The starting design was a nanobody of 115 residues directed at a DUF5675 domain-containing protein from Prevotella, whose sequence here may cover just one domain. All structures and outcomes were computed, so they are predictions of binding rather than measurements.

Target: MTKIILKRIAKKKDYTIGCLYVDSNFVCNTLEDTDRGLKDTDNVLYVKAHKIFGKTAIPVGTYKIELTYSPKFKRVLPLLTNVKGFSGIRIHQGNFPTDTDGCILVGMNTFKGGVFRSEEKLNKLMELLKDKKDIEIEIK

Starting nanobody: EVQLVESGGGLVQTGDSLRLSCAASGSISSTYSMAWFRQAPGKQRELVARVPSDGGTTYADFAKVRFTISRDTAKQTVYLQMSSLRPEDTAVYYCAVEDKYKFYWGQGTQVTVSS

Computed backbone of the complex, before any changes:
């Protein structure tokens, strides 16, 4: 079991900053849309009623990850499975919340409201996850 | 390689206007974005305004009323018109190009607004 921890450390009006750990080792920061207090224990209708499309971070909780090919990004990327009220949630490259519709962006939060070095940190994450068969992310 | 040259910074009084400019040179894709960031002493760098290749501009809340970003695609140049300057606008202003999610930065130009 390879365990990813995403610890959300700053929850702002239009974005959420986090720290990402793989097997307890810090890897990078994350950038998500607004955290609206959703949980994976909420029912799906509650999630859908309380999200704003393209502007809402996924519910906190634990998700299985599959490494699958993304036609949009033309590479293998982590896909979070069974995310209530959301579809197609991946970890991928991007610098601003507007670069995603609820996905998790990776990079270094060295500027307010975004991340840079996103592709570099994504490549580092993918190197840590390659050849792993059982991957789980806990978002808290 | 992308190189960025900023100009237009300086010392001004509260209420003054300044126009910053930044020219990009080097190898850039057809879909790059240009932006202005600023960093005040002891603070984290922050976006001021961004203009993607499609022309849809984005402004930070503090900039929406008083600042205008524009670009001249033929010259690969971005401008920031700053009006009604306040002491809290004092910062180093950085030009940036975002090309395929990679940032290229200028050296920055100092803007100082005295009260």
């Amino acid at each position: 079991m390879t365990k990813i921890i995403l610890k959300r450390i700053a929850k702002k009006k239009d974005y959420t900053i986090g720290c990402l750990y793989v097997d307890s080792n810090f890897v990078c920061n994350t950038l998500e849309d607004t955290d609206r207090g959703l949980k994976d224990t909420d029912n799906v209708l509650y999630v859908k009623a309380h999200k704003i499309f393209g502007k809402t971070a996924i519910p906190v909780g634990t998700y299985k990850i599959e490494l699958t090919y993304s036609p949009k990004f033309k590479r293998v990327l982590p896909l979070l499975t069974n995310v209530k009220g959301f579809s197609g949630i991946r970890i991928h490259q991007g610098n601003f919340p507007t670069d995603t519709d609820g996905c998790i962006l990776v990079g270094m939060n060295t500027f307010k409201g975004g991340v840079f070095r996103s592709e570099e940190k994504l490549n580092k994450l993918m190197e840590l996850l390659k050849d792993k068969k059982d991957i789980e992310i806990e978002i808290k | 390689e992308v190189q960025l040259v900023e100009s237009g910074g300086g010392l001004v009084q509260t209420g003054d206007s300044l126009r910053l400019s930044c020219a990009a040179s080097g190898s850039i894709s057809s879909t790059y974005s240009m932006a202005w960031f600023r960093q005040a002493p002891g603070k984290q760098r922050e976006l001021v305004a961004r203009v993607p290749s499609d022309g849809g501009t984005t402004y930070a809340d503090f900039a929406k009323v008083r600042f205008t970003i524009s670009r001249d695609t033929a010259k690969q140049t971005v401008y920031l018109q700053m009006s009604s300057l306040r002491p809290e606008d004092t910062a180093v202003y950085y030009c940036a190009v975002e090309d395929k999610y990679k940032f290229y930065w200028g050296q920055g130009t100092q803007v100082t607004v005295s009260s």

Numbering runs sequentially along each chain, not by an antibody scheme. The nanobody met a mostly loop-built surface with its framework and two of its CDR loops. Framework Phe37 lay against target Phe96 and Phe111. Nanobody Gln44 hydrogen-bonded to the backbone of target Asn109, while Arg45 and Glu46 met target Lys112, the arginine through a hydrogen bond between backbones. Arg50 of CDR2 rested on target Phe96, and CDR3 contributed Glu98, Tyr101 and Phe103.

## Step 1: E98Q

With E98Q, the nanobody ranked lower than the start, which remained the running best. Glu98 had lain against target Phe96, close to the like charge of target Asp99. Glutamine keeps the shape without the charge, but this variant could not be placed reliably, so contacts did not explain the loss.

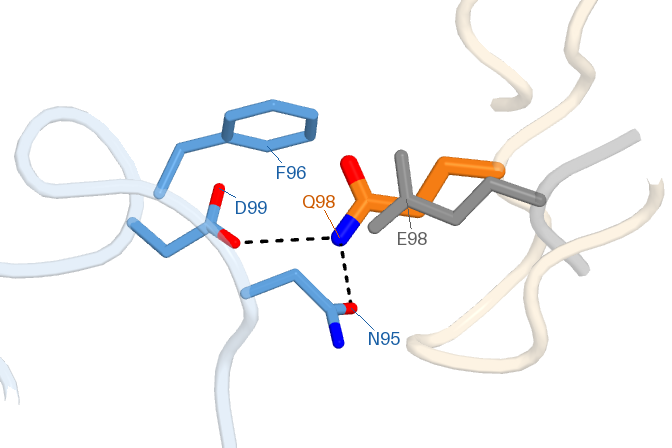
E98Q is shown near target Asn95, Phe96 and Asp99, with the old side chain in gray, the new in orange and target residues in blue. Only one of the repeated predictions is pictured each time, with dashes for its possible hydrogen bonds; the text follows the consensus of the predictions, so the two can differ.

## Step 2: Y101L and K102N

Together, Y101L and K102N greatly reduced predicted binding and were discarded. Tyr101 had covered target Gln93, Gly94 and Asp99 and made a backbone hydrogen bond with Asn95, whereas its neighbor Lys102 had no stable contact. The variant's position was uncertain, and this step could not apportion the loss.

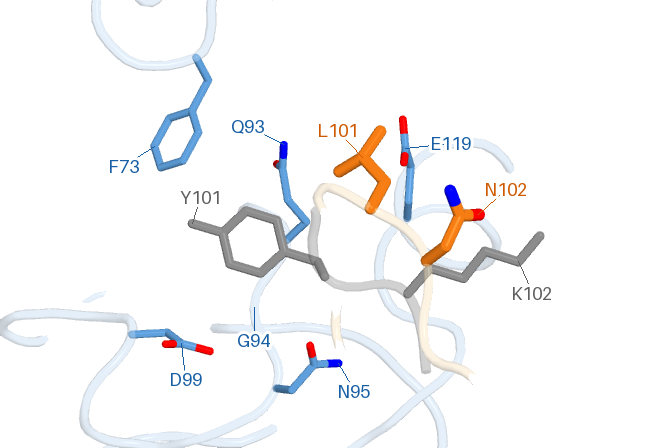
Y101L and K102N are overlaid on the earlier pose, near target Phe73, Gln93, Asp99 and Glu119.

## Step 3: Y101L

Alone, Y101L ranked worse than the start and was dropped. Leucine offers less surface than a tyrosine ring and may, in this setting, have covered target Gln93 and Gly94 less well, although no dependable pose confirmed it.

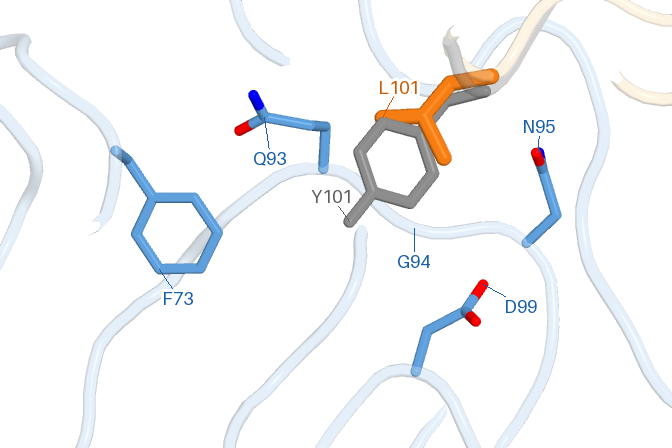
Y101L is shown beside target Gln93, Gly94, Asn95 and Asp99.

## Step 4: T31N and E98A

The pair T31N and E98A ranked far lower and was rejected. Thr31, in CDR1, had made no lasting contact, while alanine at 98 removed most of the side chain that met target Phe96. Neither replacement was tried alone, and the new contacts were unresolved.

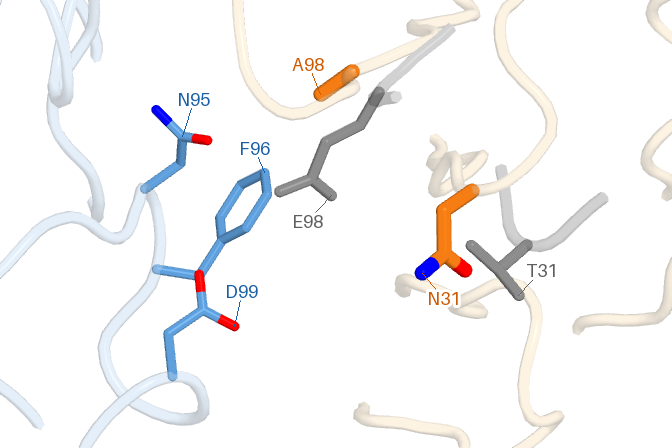
The T31N and E98A variant is shown with target Asn95, Phe96 and Asp99.

## Step 5: K100N and Y101L

Predicted binding fell sharply with K100N and Y101L, so the start was retained. Nanobody Lys100 had only grazed target Glu119. Since the loss exceeded that of Y101L alone, the lysine may have supplied a weak attraction or supported CDR3, but the pose was too uncertain to tell.

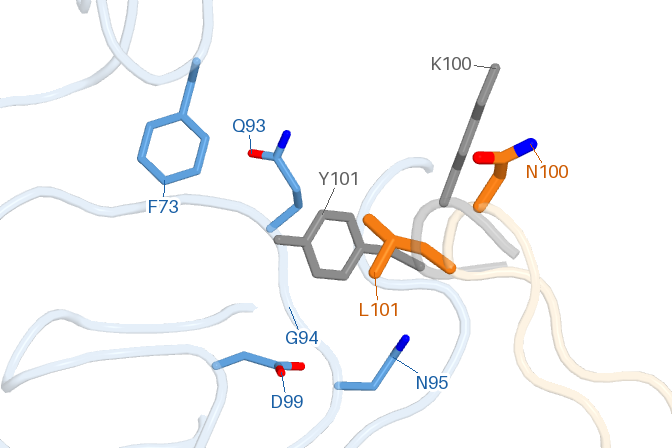
The K100N and Y101L variant is shown with target Phe73, Gln93, Gly94 and Asp99.

## Step 6: K102N

By itself, K102N was expected to hurt and was not kept. Lys102 had no persistent partner on the target and the variant had no clear placement, so contacts offered no explanation. Both replacements of step 2 had now ranked lower separately.

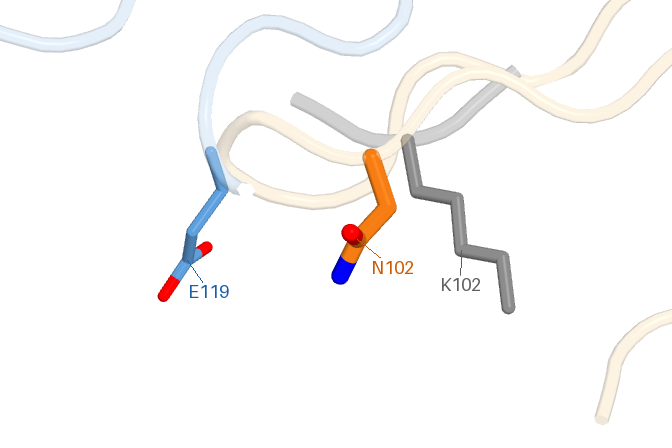
K102N is shown with target Glu119.

## Step 7: F103L

F103L greatly improved predicted binding, and the variant became the running best. Phe103 had rested on target Asn95, Phe96 and Phe116; Leu103 kept these partners and also reached Phe111. Elsewhere, nanobody Tyr101 gained contact with target Phe73, and framework Trp105 with target Phe111. A smaller, branched hydrophobic side chain probably fitted among the target's rings better than another rigid ring, allowing neighboring residues to settle closer.

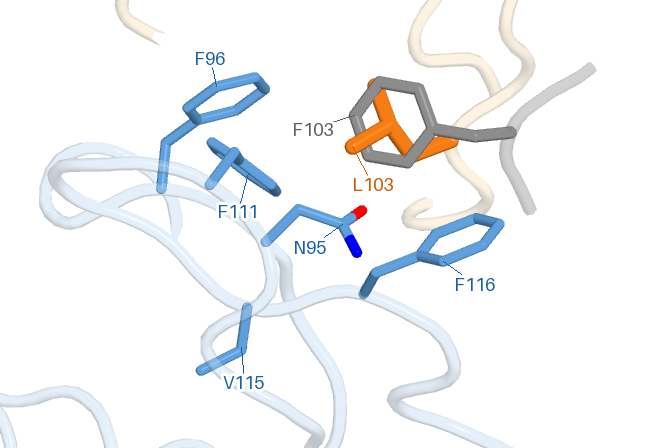
F103L is shown among target Asn95, Phe96, Phe111, Val115 and Phe116.

## Step 8: E98F and L103Y

Combining E98F with L103Y ranked far worse than the new running best, which stood. Glu98 had by now been touching target Asn95 as well as Phe96, both also partners of Leu103. Two added rings may have crowded this shared patch, though the variant lacked a trustworthy pose and the separate effects were unknown.

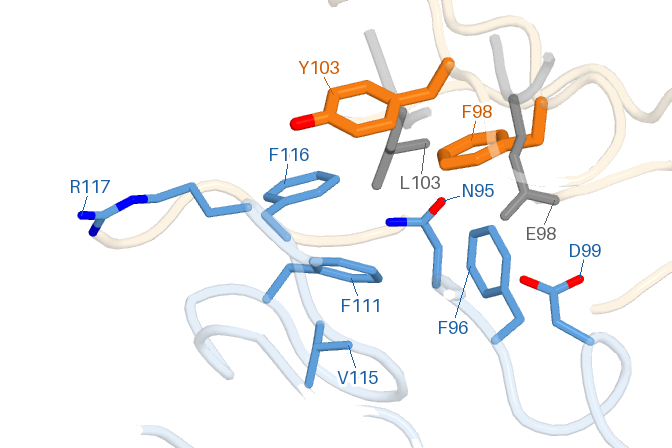
E98F and L103Y are shown near target Asn95, Phe96, Phe111 and Phe116.

## Step 9: Y101D

Y101D was expected to hurt badly and was set aside. Tyr101 had spanned target Phe73, Gln93, Gly94 and Asp99. Aspartate could not be located reliably, but it plausibly offered too little nonpolar surface and brought a negative charge toward Asp99.

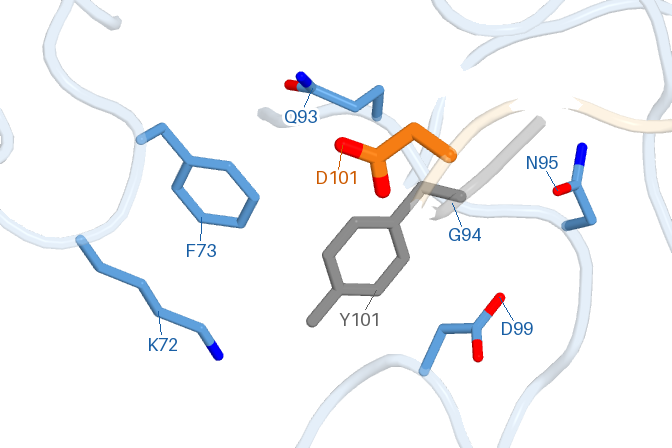
Y101D is overlaid on the earlier pose, near target Lys72, Phe73, Gln93 and Asp99.

## Step 10: E98Y

The E98Y variant ranked far lower, leaving the running best in place. Tyrosine removed the charge near target Asp99 but may have been too bulky beside Asn95 and Phe96. Its contacts could not be established.

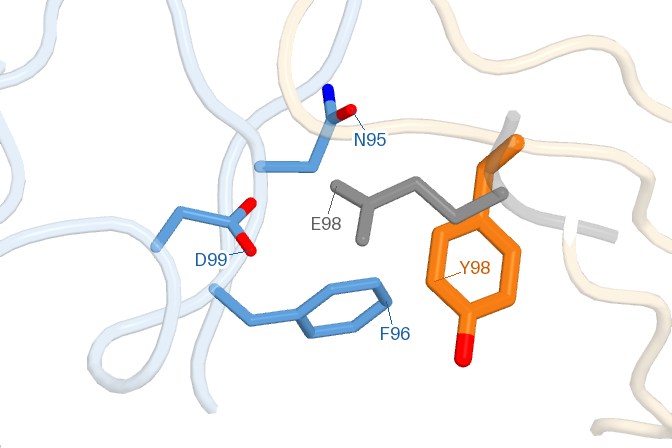
E98Y is shown beside target Asn95, Phe96 and Asp99.

## Step 11: E98I

Predicted binding was reduced by E98I, which was not carried forward. Ile98 still touched target Phe96 but, unlike glutamate, not Asn95, and nanobody Leu103 lost its own contact with Phe96. Removing the charge was therefore insufficient; a branched side chain with no polar tip seemed to disturb the local fit.

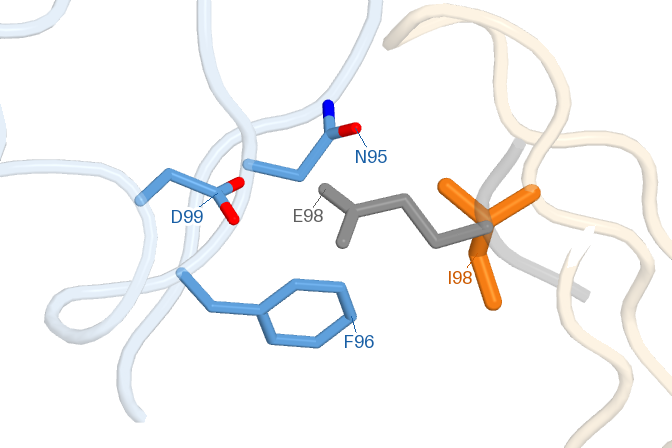
E98I is shown with target Asn95, Phe96 and Asp99.

## Step 12: Y101N

With Y101N, the design ranked much worse, and tyrosine was retained. Asparagine resembles aspartate without its charge, so repulsion from target Asp99 was unlikely to be the whole explanation for step 9. Although the pose was unresolved, both results suggested that a short polar residue covered this surface poorly.

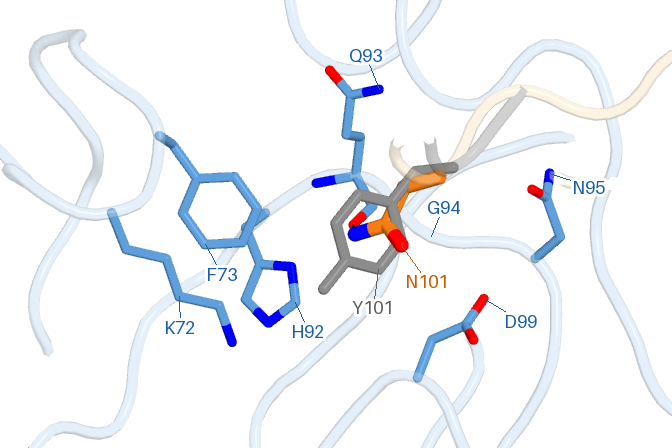
Y101N is shown near target Phe73, Gln93, Gly94 and Asp99.

## Step 13: Y101D and L103G

A large drop in predicted binding followed Y101D with L103G, and the pair was rejected. Glycine removed the side chain that had sat among target Phe96, Phe111 and Phe116. Its own cost was unclear, because Y101D alone had already ranked far lower and no firm placement emerged.

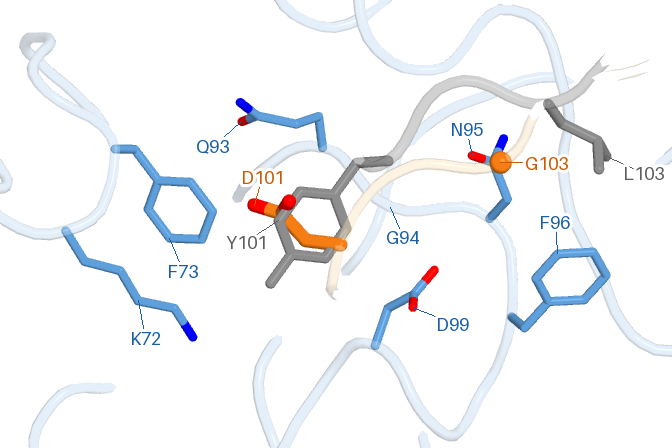
Y101D and L103G are shown near target Phe73, Gln93, Phe96 and Asp99.

## Step 14: Y101W

Y101W ranked lower and did not displace the running best. Trp101 touched target Phe73, Gln93, Gly94 and Asp99, just as tyrosine had. The larger ring brought no new partner, and the contacts did not account for the decline.

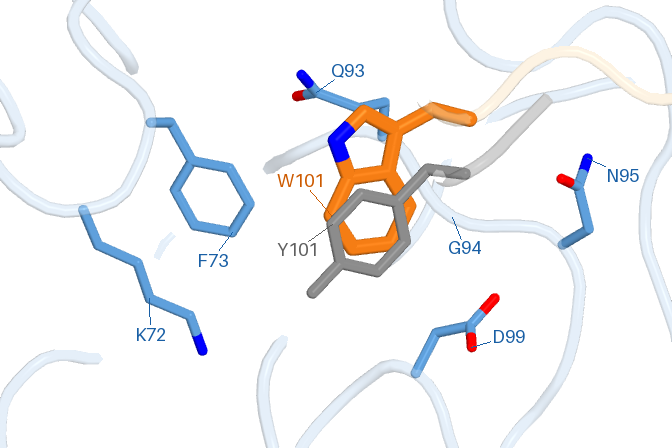
Y101W is shown beside target Phe73, Gln93, Gly94 and Asp99.

## Step 15: E98A and Y101N

Pairing E98A with Y101N reduced predicted binding greatly, and neither was kept. Both shortened side chains that had met the target between Gln93 and Asp99. The new arrangement was uncertain, and Y101N had caused a large loss even without the alanine.

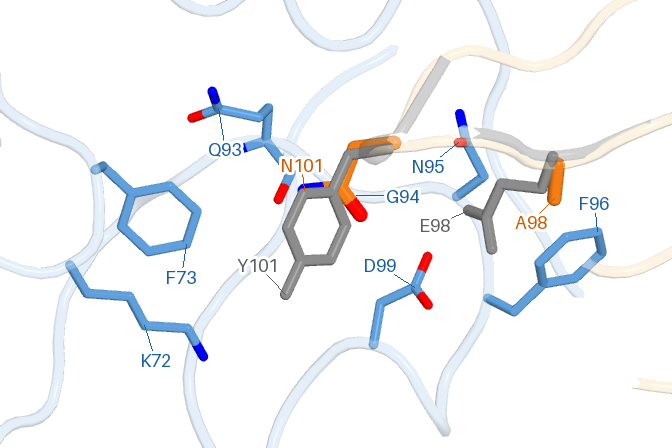
E98A and Y101N are overlaid on the earlier pose, near target Gln93, Asn95, Phe96 and Asp99.

## Step 16: E98Q and Y101L

Together, E98Q and Y101L improved predicted binding and gave a new running best. Where Glu98 had faced a like charge, Gln98 hydrogen-bonded to target Asp99 and Asn95 while staying against Phe96. An amide can donate hydrogen bonds, which a charged carboxylate cannot. Leu101 gave up tyrosine's contact with target Phe73, but kept Gln93, Gly94 and Asp99 and formed a backbone hydrogen bond with Gln93.

Each replacement had ranked lower alone while position 103 was phenylalanine. Neither was tried alone beside Leu103, so the gain could have depended on that leucine, on their pairing, or on both.

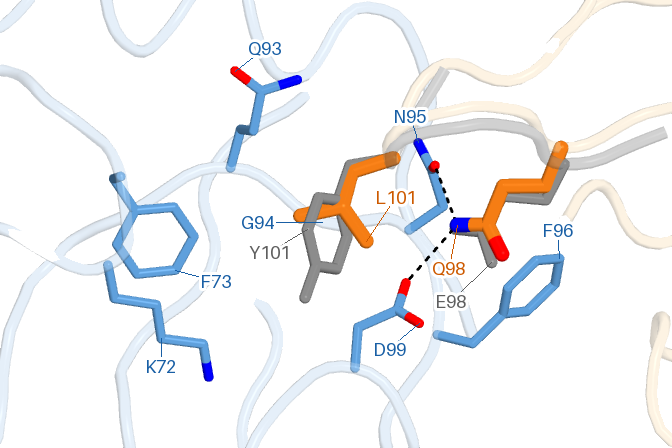
E98Q and Y101L are shown among target Gln93, Gly94, Asn95, Phe96 and Asp99.

## The resulting design

The best design overall carried E98Q, Y101L and F103L. It ranked far higher than the start, and its interface was predicted with moderate confidence.

Final nanobody: EVQLVESGGGLVQTGDSLRLSCAASGSISSTYSMAWFRQAPGKQRELVARVPSDGGTTYADFAKVRFTISRDTAKQTVYLQMSSLRPEDTAVYYCAVQDKLKLYWGQGTQVTVSS

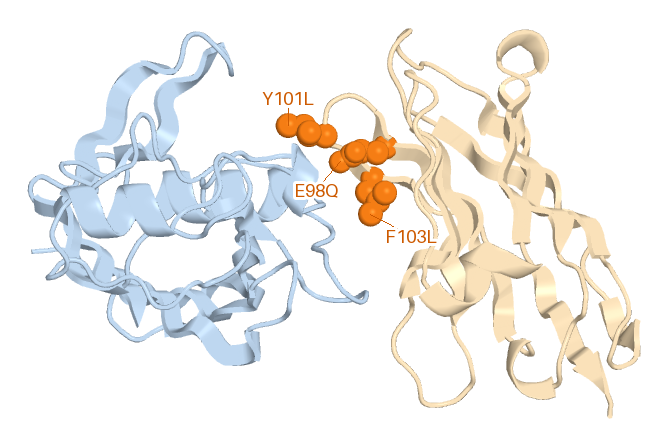
The final complex is shown with the target in pale blue, the nanobody in pale orange and the changed side chains as orange spheres.

The predictions favored nonpolar coverage of target Phe96, Phe111 and Phe116, chiefly by nanobody Leu103 with Phe37 and Trp105. Around that patch, nanobody Gln44, Arg45 and Glu46 held the target loop from Asn109 to Lys112, and Arg50 hydrogen-bonded to target Thr98, though none of these supporting positions was varied.

Within CDR3, the predictions favored leucine over phenylalanine at 103. In that setting they preferred a neutral hydrogen-bonding glutamine at 98, facing target Asn95 and Asp99, together with a hydrophobic leucine at 101 over target Gln93 and Gly94. They disfavored aromatic residues or isoleucine at 98, and short polar residues or tryptophan at 101. They also supported keeping Lys102 and, less directly, Lys100, despite how little either touched the target.